# Substitutions in a minibinder against a HIT family protein

The surface in question, on a HIT family protein from Betaproteobacteria, consists of a strand, its flanking loops and a helix near the C-terminus. Hydrophobic side chains lie among charged and polar ones across this patch.

Target sequence: MNNKEATCELCDQDGGEVIFRNDFLRVVLVKDADYPGFCRVICNAHIAEMTDLEIHQRSNMMMTVCKVEQALREVLQPDKINLASLGNMTPHLHWHVIPRFEYDKHFPQPIWGVAQREGKSLLPLDWRSRVIKNIVTQLSISVAPI

Starting minibinder, 75 residues: NNNRRVLPLAEAKAYILRFARAARAKGVDVSDEEVEELLDIARGGFLFLNETQRFQLLAGFLGADPVTPEDVAPQ

The predicted pose of the binder on its target:
Amino acid sequence: MNNKEATCELCDQDGGEVIFRNDFLRVVLVKDADYPGFCRVICNAHIAEMTDLEIHQRSNMMMTVCKVEQALREVLQPDKINLASLGNMTPHLHWHVIPRFEYDKHFPQPIWGVAQREGKSLLPLDWRSRVIKNIVTQLSISVAPI
Amino acid sequence: NNNRRVLPLAEAKAYILRFARAARAKGVDVSDEEVEELLDIARGGFLFLNETQRFQLLAGFLGADPVTPEDVAPQ
Repeated sequence: MNNKEATCELCDQDGGEVIFRNDFLRVVLVKDADYPGFCRVICNAHIAEMTDLEIHQRSNMMMTVCKVEQALREVLQPDKINLASLGNMTPHLHWHVIPRFEYDKHFPQPIWGVAQREGKSLLPLDWRSRVIKNIVTQLSISVAPI
Repeated sequence: NNNRRVLPLAEAKAYILRFARAARAKGVDVSDEEVEELLDIARGGFLFLNETQRFQLLAGFLGADPVTPEDVAPQ
């Protein structure tokens, strides 16, 4: 038995290519050829559950998730967005935001389920820069009520 | 995190301008509008990134694969 405190992958590593960060959370782009636009919204601190957050932090997290979803929908026009927190393997609060296409490898299954086909991508060559640009723009423009 | 230091905005803007010039020198199509957009957005999350993350973000944002960190160094 390992008696060391568990090493948290999301404390030790970024969890993907960081495209946005503030003092509370980060948004990363996951390198996955089968799922272009797959993003994670990751709490910077080692906090396990949404309800461990203060109410304002909880709202900020979900607002960020929704902004990422909106940016992905505008750029990629997916058939569906999948939102999933999960965290059984890495109990450090994060949300998966996953563009889904009917032609993707697992549709209609979750991406962790049984493969349904080989999958393919019909996205333009510049999809990545457009995704990054739109996510950064959405997250940098705060719609206050102040 | 509450003692986290962030890049001063003036330094962030200078970095963005150096990056844009390096990208244009390498033949990347970087519009004046894109540069202004980056300068406007820099106030947010860009200030919280580390040096490697800032480089990677700008390369991804502009589609500037040929640019290297050495190209953007001051001097």

The target's strand runs from E17 to R21, with D14, N22 and D23 in the loops on either side, and the helical part of the patch spans R128 to S140. No binder here has been made or tested; structures and binding effects alike are computed. Each step alters the working design, meaning the best binder so far, and is judged against it.

## Step 1: G60→A

G60 lies in the binder's third helix, with no assignable contacts because the starting design has no reliable placement on the target. The predicted effect of G60→A on binding is about neutral. The added methyl group leaves the placement unsettled, and glycine stays.

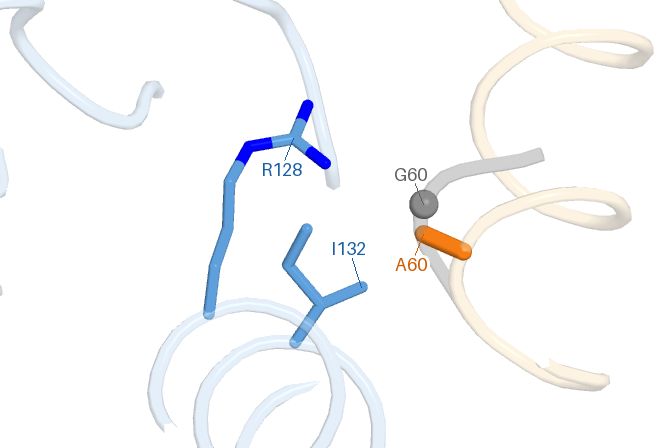
G60→A near target R128 and I132, with the old residue in gray, the new one in orange and target residues in blue. The close-ups each come from a single predicted structure, whose polar contacts are dashed; the discussion ignores those that don't recur across predictions.

## Step 2: E34→Y and F48→E

These substitutions remove a charge from the binder's second helix and add one to a loop, both at positions with no known partners. In short, binding is likely worse. The variant also lacks a dependable pose, so contacts offer no explanation, and both are dropped.

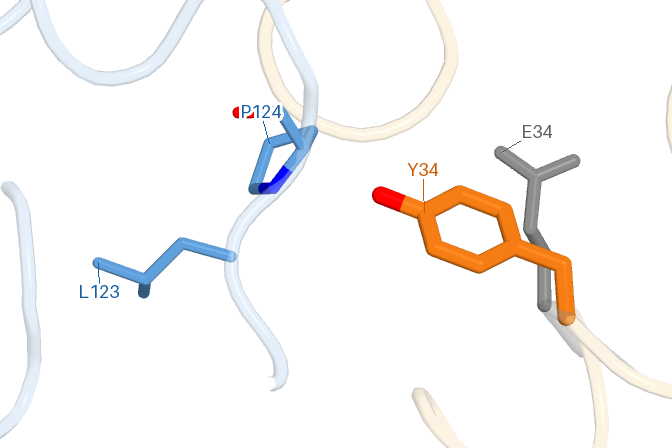
E34→Y near target L123 and P124, with the old binder laid onto the new pose.

## Step 3: R4→E and L57→M

R4→E reverses a charge in a binder loop, while L57→M puts a more flexible side chain in the third helix. Neither original residue has defined contacts. Predicted affinity for the pair is compromised. With the placement still uncertain, neither can be singled out, and neither is kept.

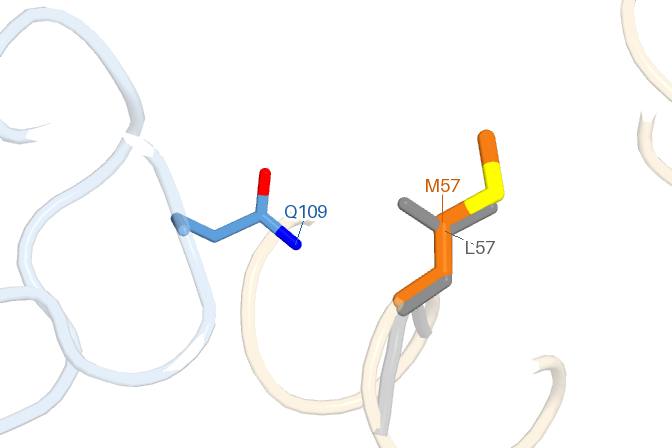
L57→M near target Q109, with the old binder laid onto the new pose.

## Step 4: L57→F

Binder L57, still without established partners, becomes a larger aromatic residue. Following L57→F, the target is expected to be bound less well than by the working design. No trustworthy pose emerges to show why, and leucine remains.

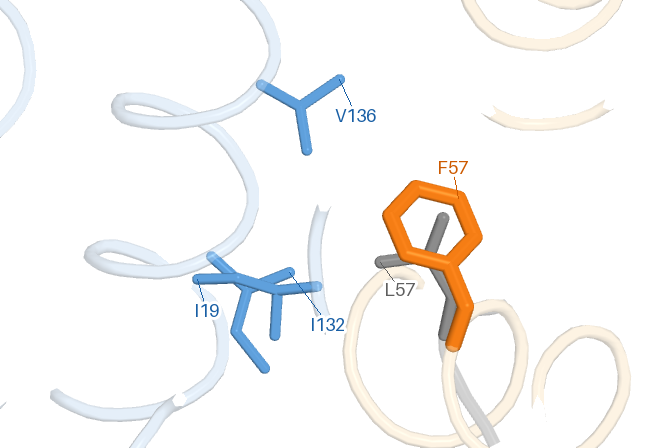
L57→F with target I19, I132 and V136.

## Step 5: E34→D and G44→N

In the binder's second helix, where contacts are so far undefined, E34→D shortens an acidic side chain and G44→N adds an amide. This mutant should bind the target more avidly than the working design, according to the prediction.

The model now places the binder with confidence. Its D34 forms a salt bridge with target K133, and its N44 grazes target R21. The charge pair plausibly helps fix the orientation, although the two substitutions are never tested apart. Both are carried forward.

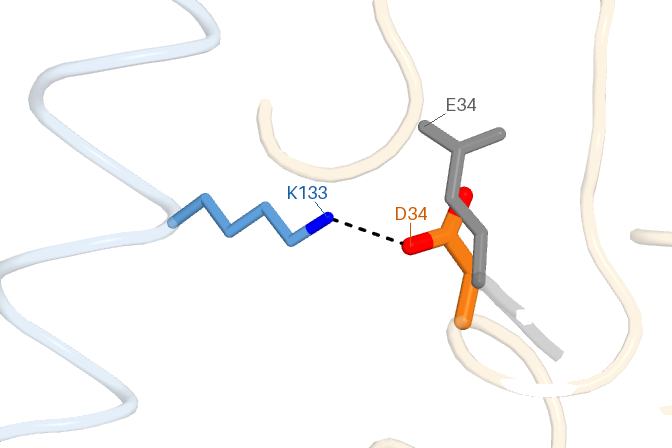
E34→D with target K133.

## Step 6: G60→Y and F61→P

In the third helix, binder G60 lightly brushes target R128, S129 and I132, and binder F61 rests against target K133 and V136. With G60→Y and F61→P, the modelled association is far weaker than in the working design.

The defined pose is lost. Tyrosine may be too large for the space beside the target helix, while proline removes an aromatic contact and tends to break helices. Either could be responsible, and both are discarded.

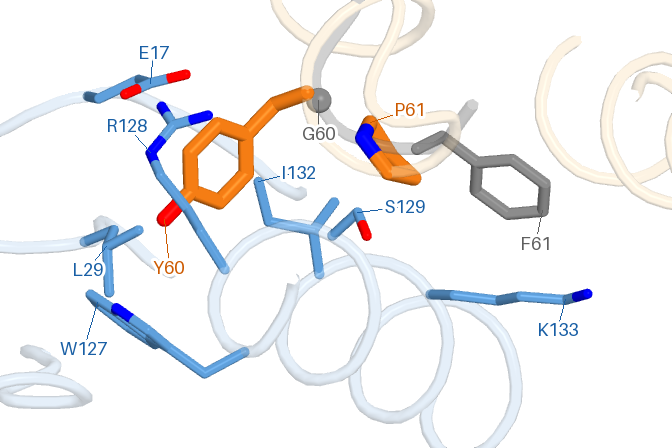
G60→Y and F61→P laid onto the earlier pose, near target residues including R128, S129, I132 and K133.

## Step 7: I41→F

Binder I41, in the second helix, only just reaches target V136 and S140. When I41→F is evaluated for binding, the computed call is favorable.

The new ring packs against target F20 and V136, and binder F61 gains a contact with target I132. Phenylalanine probably fills hydrophobic space between the target's strand and helix that isoleucine leaves open. F41 joins the working design.

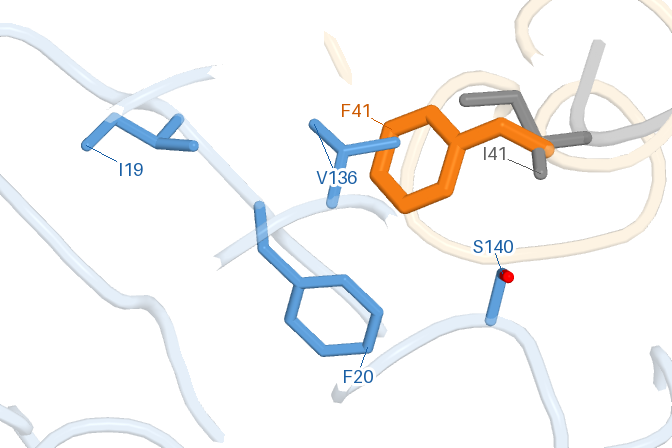
I41→F with target I19, F20, V136 and S140.

## Step 8: L57→E and F61→Y

Binder L57 sits on target I19, and binder F61 covers target I132, K133 and V136. The short version for L57→E with F61→Y is that far worse binding is predicted.

The binder no longer settles in a clear position. Burying a carboxylate against isoleucine would be costly, but this step alone cannot separate that from the effect of the added hydroxyl. The pair is not adopted.

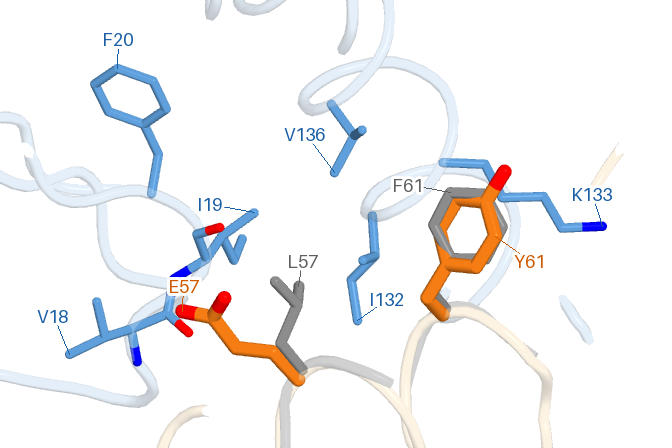
L57→E and F61→Y laid onto the earlier pose, with target V18, I19, F20, I132, K133 and V136.

## Step 9: F61→Y

On its own, F61→Y adds a hydroxyl to the ring lying on target I132, K133 and V136. Predicted affinity is greatly improved.

Tyrosine keeps the same partners, and binder E37 now packs against target V136. A ring with a polar tip may suit a site that is partly hydrophobic and partly charged, though the contacts do not fully explain so large a gain. Y61 is kept. The result also points to L57→E as the damaging substitution in step 8.

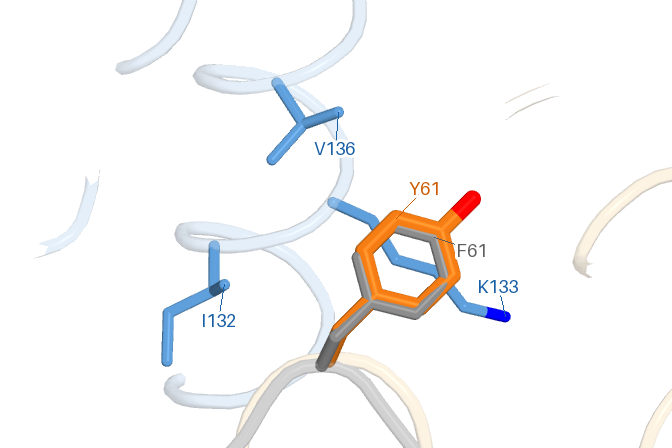
F61→Y with target I132, K133 and V136.

## Step 10: Q53→W

Binder Q53, in the third helix, hydrogen-bonds to target D14 and leans on target V18. After Q53→W, the target is predicted to be held far less well than by the working design.

No reliable pose survives. The bulky indole probably cannot fit this partly polar site or reproduce the glutamine's hydrogen bond, and it is set aside.

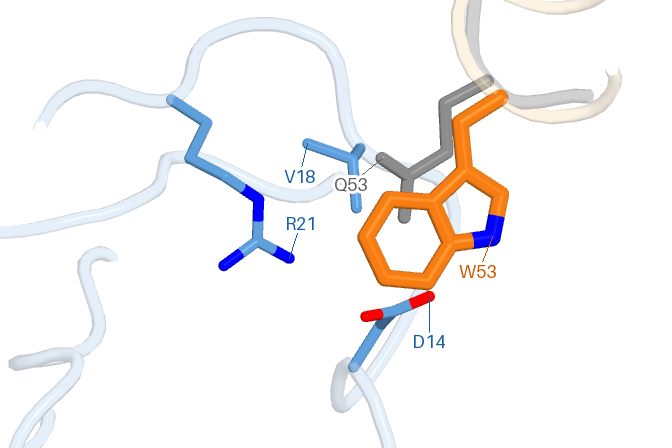
Q53→W laid onto the earlier pose, with target D14, V18 and R21.

## Step 11: L47→Q

Binder L47 is a loop residue with no lasting contact with the target. The L47→Q mutant is expected to bind less avidly than the working design.

Glutamine makes no consistent contact either, so the interface does not explain the loss. Leucine may help support the binder's own loop, and it is retained.

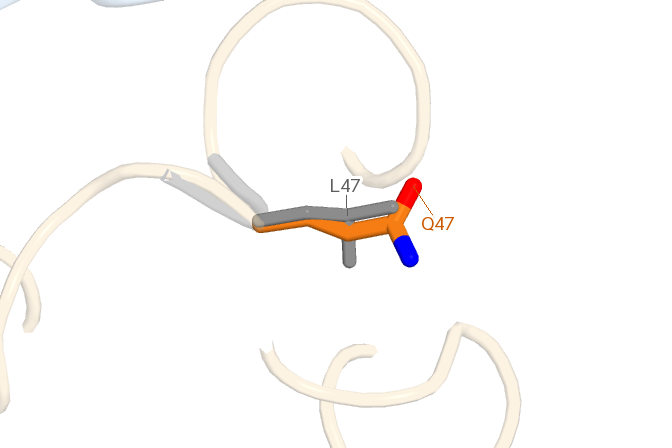
L47→Q, with no target residue close enough to be drawn.

## Step 12: Q53→E and L62→F

Both positions lie in the binder's third helix, where Q53 engages target D14 and V18, and L62 has no regular partner on the target. In the variant with Q53→E and L62→F, the computed interaction is stronger than in the working design.

Binder E53 keeps the packing against target V18 and forms a salt bridge with target R21. It also sits near the like charge of target D14, and binder L49 loses its packing against target V18. The salt bridge may outweigh those costs, but F62 could contribute through the binder's fold despite making no steady contact. Both enter the working design.

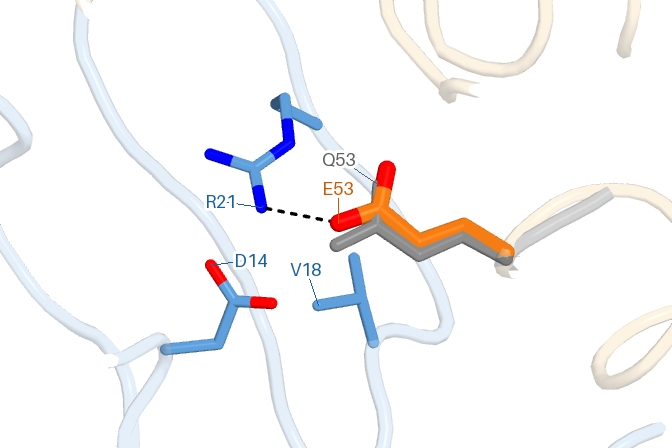
Q53→E with target D14, V18 and R21.

## Step 13: F46→V and L47→Q

Binder F46 ends the second helix and L47 follows in the loop, neither touching the target consistently. For F46→V with L47→Q, the predicted effect on binding is unfavorable.

The replacements also lack stable contacts, so any cause is probably indirect, such as looser packing within the binder. L47→Q already fares worse alone, which leaves the effect of F46→V unknown. Both are dropped.

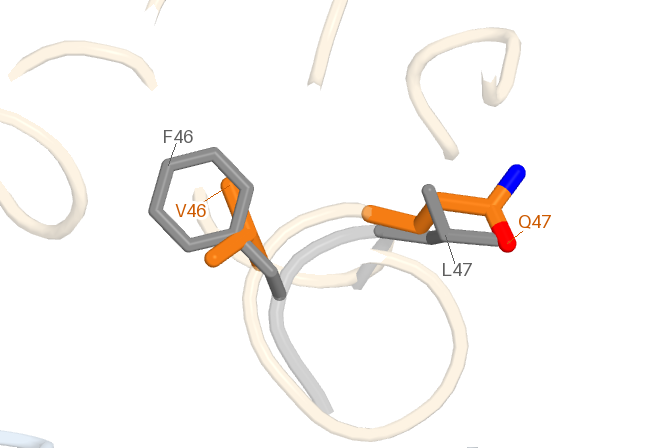
F46→V and L47→Q, with no target residue near enough to be drawn.

## Step 14: L57→F

L57→F returns, now in a design where the leucine rests on target I19. In brief, the prediction is worse binding.

The ring reaches target I19, I132 and V136, and binder Y61 gains a backbone hydrogen bond to target S129. These added contacts do not account for the loss. Since step 4 goes the same way, leucine's smaller size or its shape may simply fit better, and it stays.

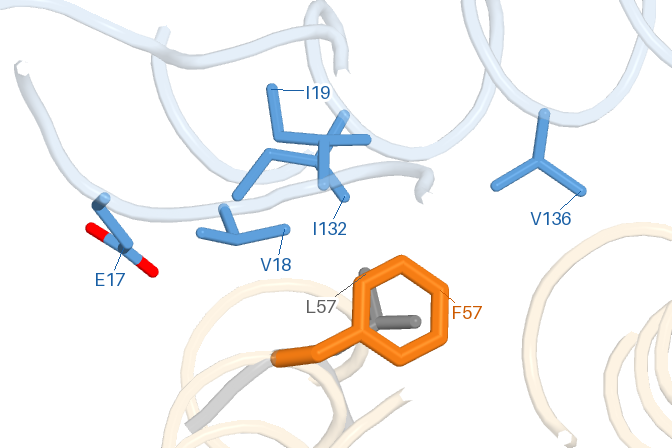
L57→F with target E17, V18, I19, I132 and V136.

## Step 15: R4→L

Binder R4 packs against target R21 from its loop, although both are positively charged. Modelled affinity for R4→L is compromised.

Leucine removes the repulsion but only skims target R21 and N22. The long arginine side chain may give more in packing than it costs in charge, so proximity of like charges need not be a flaw. R4 is retained.

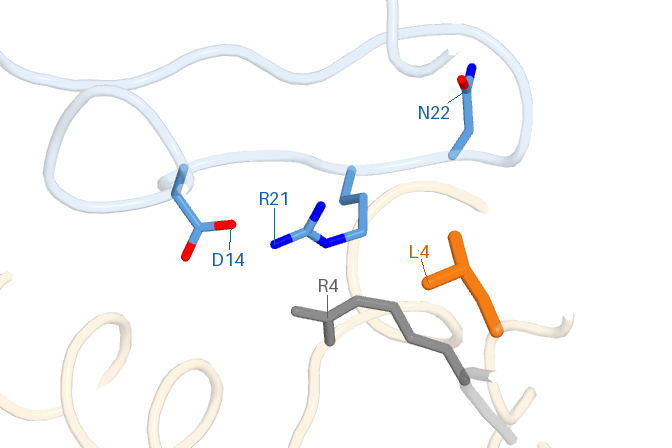
R4→L with target D14, R21 and N22.

## Step 16: L57→W and Y61→L

L57→W enlarges the residue on target I19, and Y61→L removes the ring covering target I132, K133 and V136. In this variant, the predicted hold on the target is far weaker than in the working design.

The pose becomes uncertain. Crowding at binder position 57 would agree with the phenylalanine results, and lost aromatic packing at 61 could also matter, but their shares are unknown. Neither is kept.

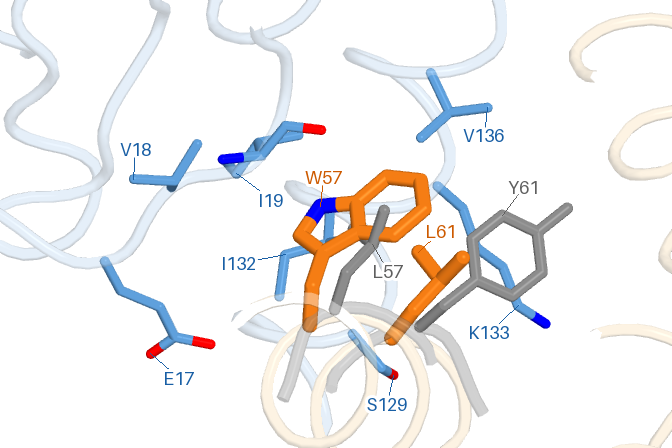
L57→W and Y61→L laid onto the earlier pose, near target residues including I19, I132, K133 and V136.

## Step 17: L49→K

Binder L49, in the loop before the third helix, makes only glancing contact with target V18 and R21. The L49→K mutant is predicted to bind far less avidly than the working design.

The binder loses its defined placement. Such light contacts hardly explain the size of the loss, but lysine may repel target R21 or compete with it for binder E53. Leucine stays.

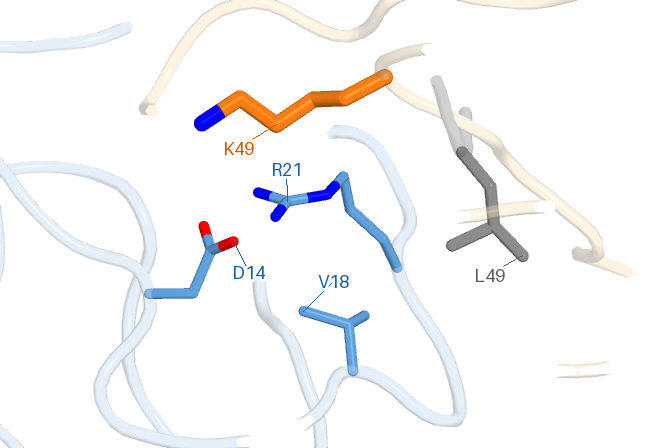
L49→K laid onto the earlier pose, with target D14, V18 and R21.

## The design with E34→D, I41→F, G44→N, Q53→E, F61→Y and L62→F

The best design overall is the one from step 12. It has a confidently modelled interface and is predicted to bind far better than the starting design.

Final sequence: NNNRRVLPLAEAKAYILRFARAARAKGVDVSDEDVEELLDFARNGFLFLNETERFQLLAGYFGADPVTPEDVAPQ

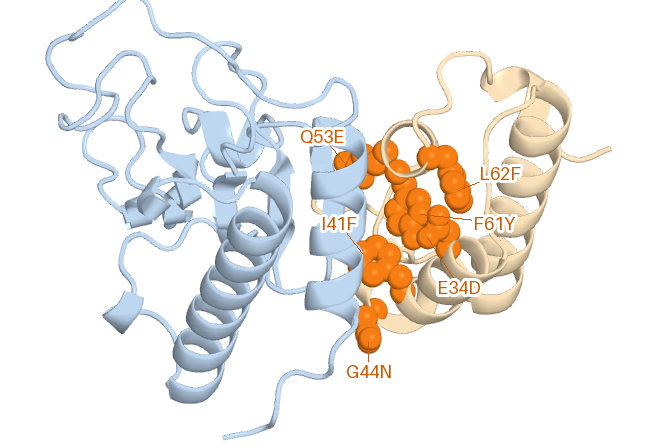
The whole final complex, with the target in pale blue, the binder in pale orange and the side chains that differ from the start as orange spheres.

The predictions favor a hydrophobic center spanning the target's strand and helix. It uses phenylalanine at binder position 41 against target F20 and V136, leucine at 57 against target I19, and tyrosine at 61 across target I132, K133 and V136.

Around that center, the favored design pairs acidic residues with the target's basic ones: binder D34 with target K133, and binder E53 with target R21, though each arrives with a second substitution. Binder E37 hydrogen-bonds to target T137, binder G45 makes a backbone hydrogen bond with target R21, and binder F48 lies over target R21 to D23. Arginine is preferred to leucine at binder position 4.

The predictions argue against charge or aromatic bulk at binder position 57, tryptophan at 53, lysine at 49, and the combination of tyrosine at 60 with proline at 61. They also favor keeping leucine at binder position 47, even though it has no lasting contact with the target.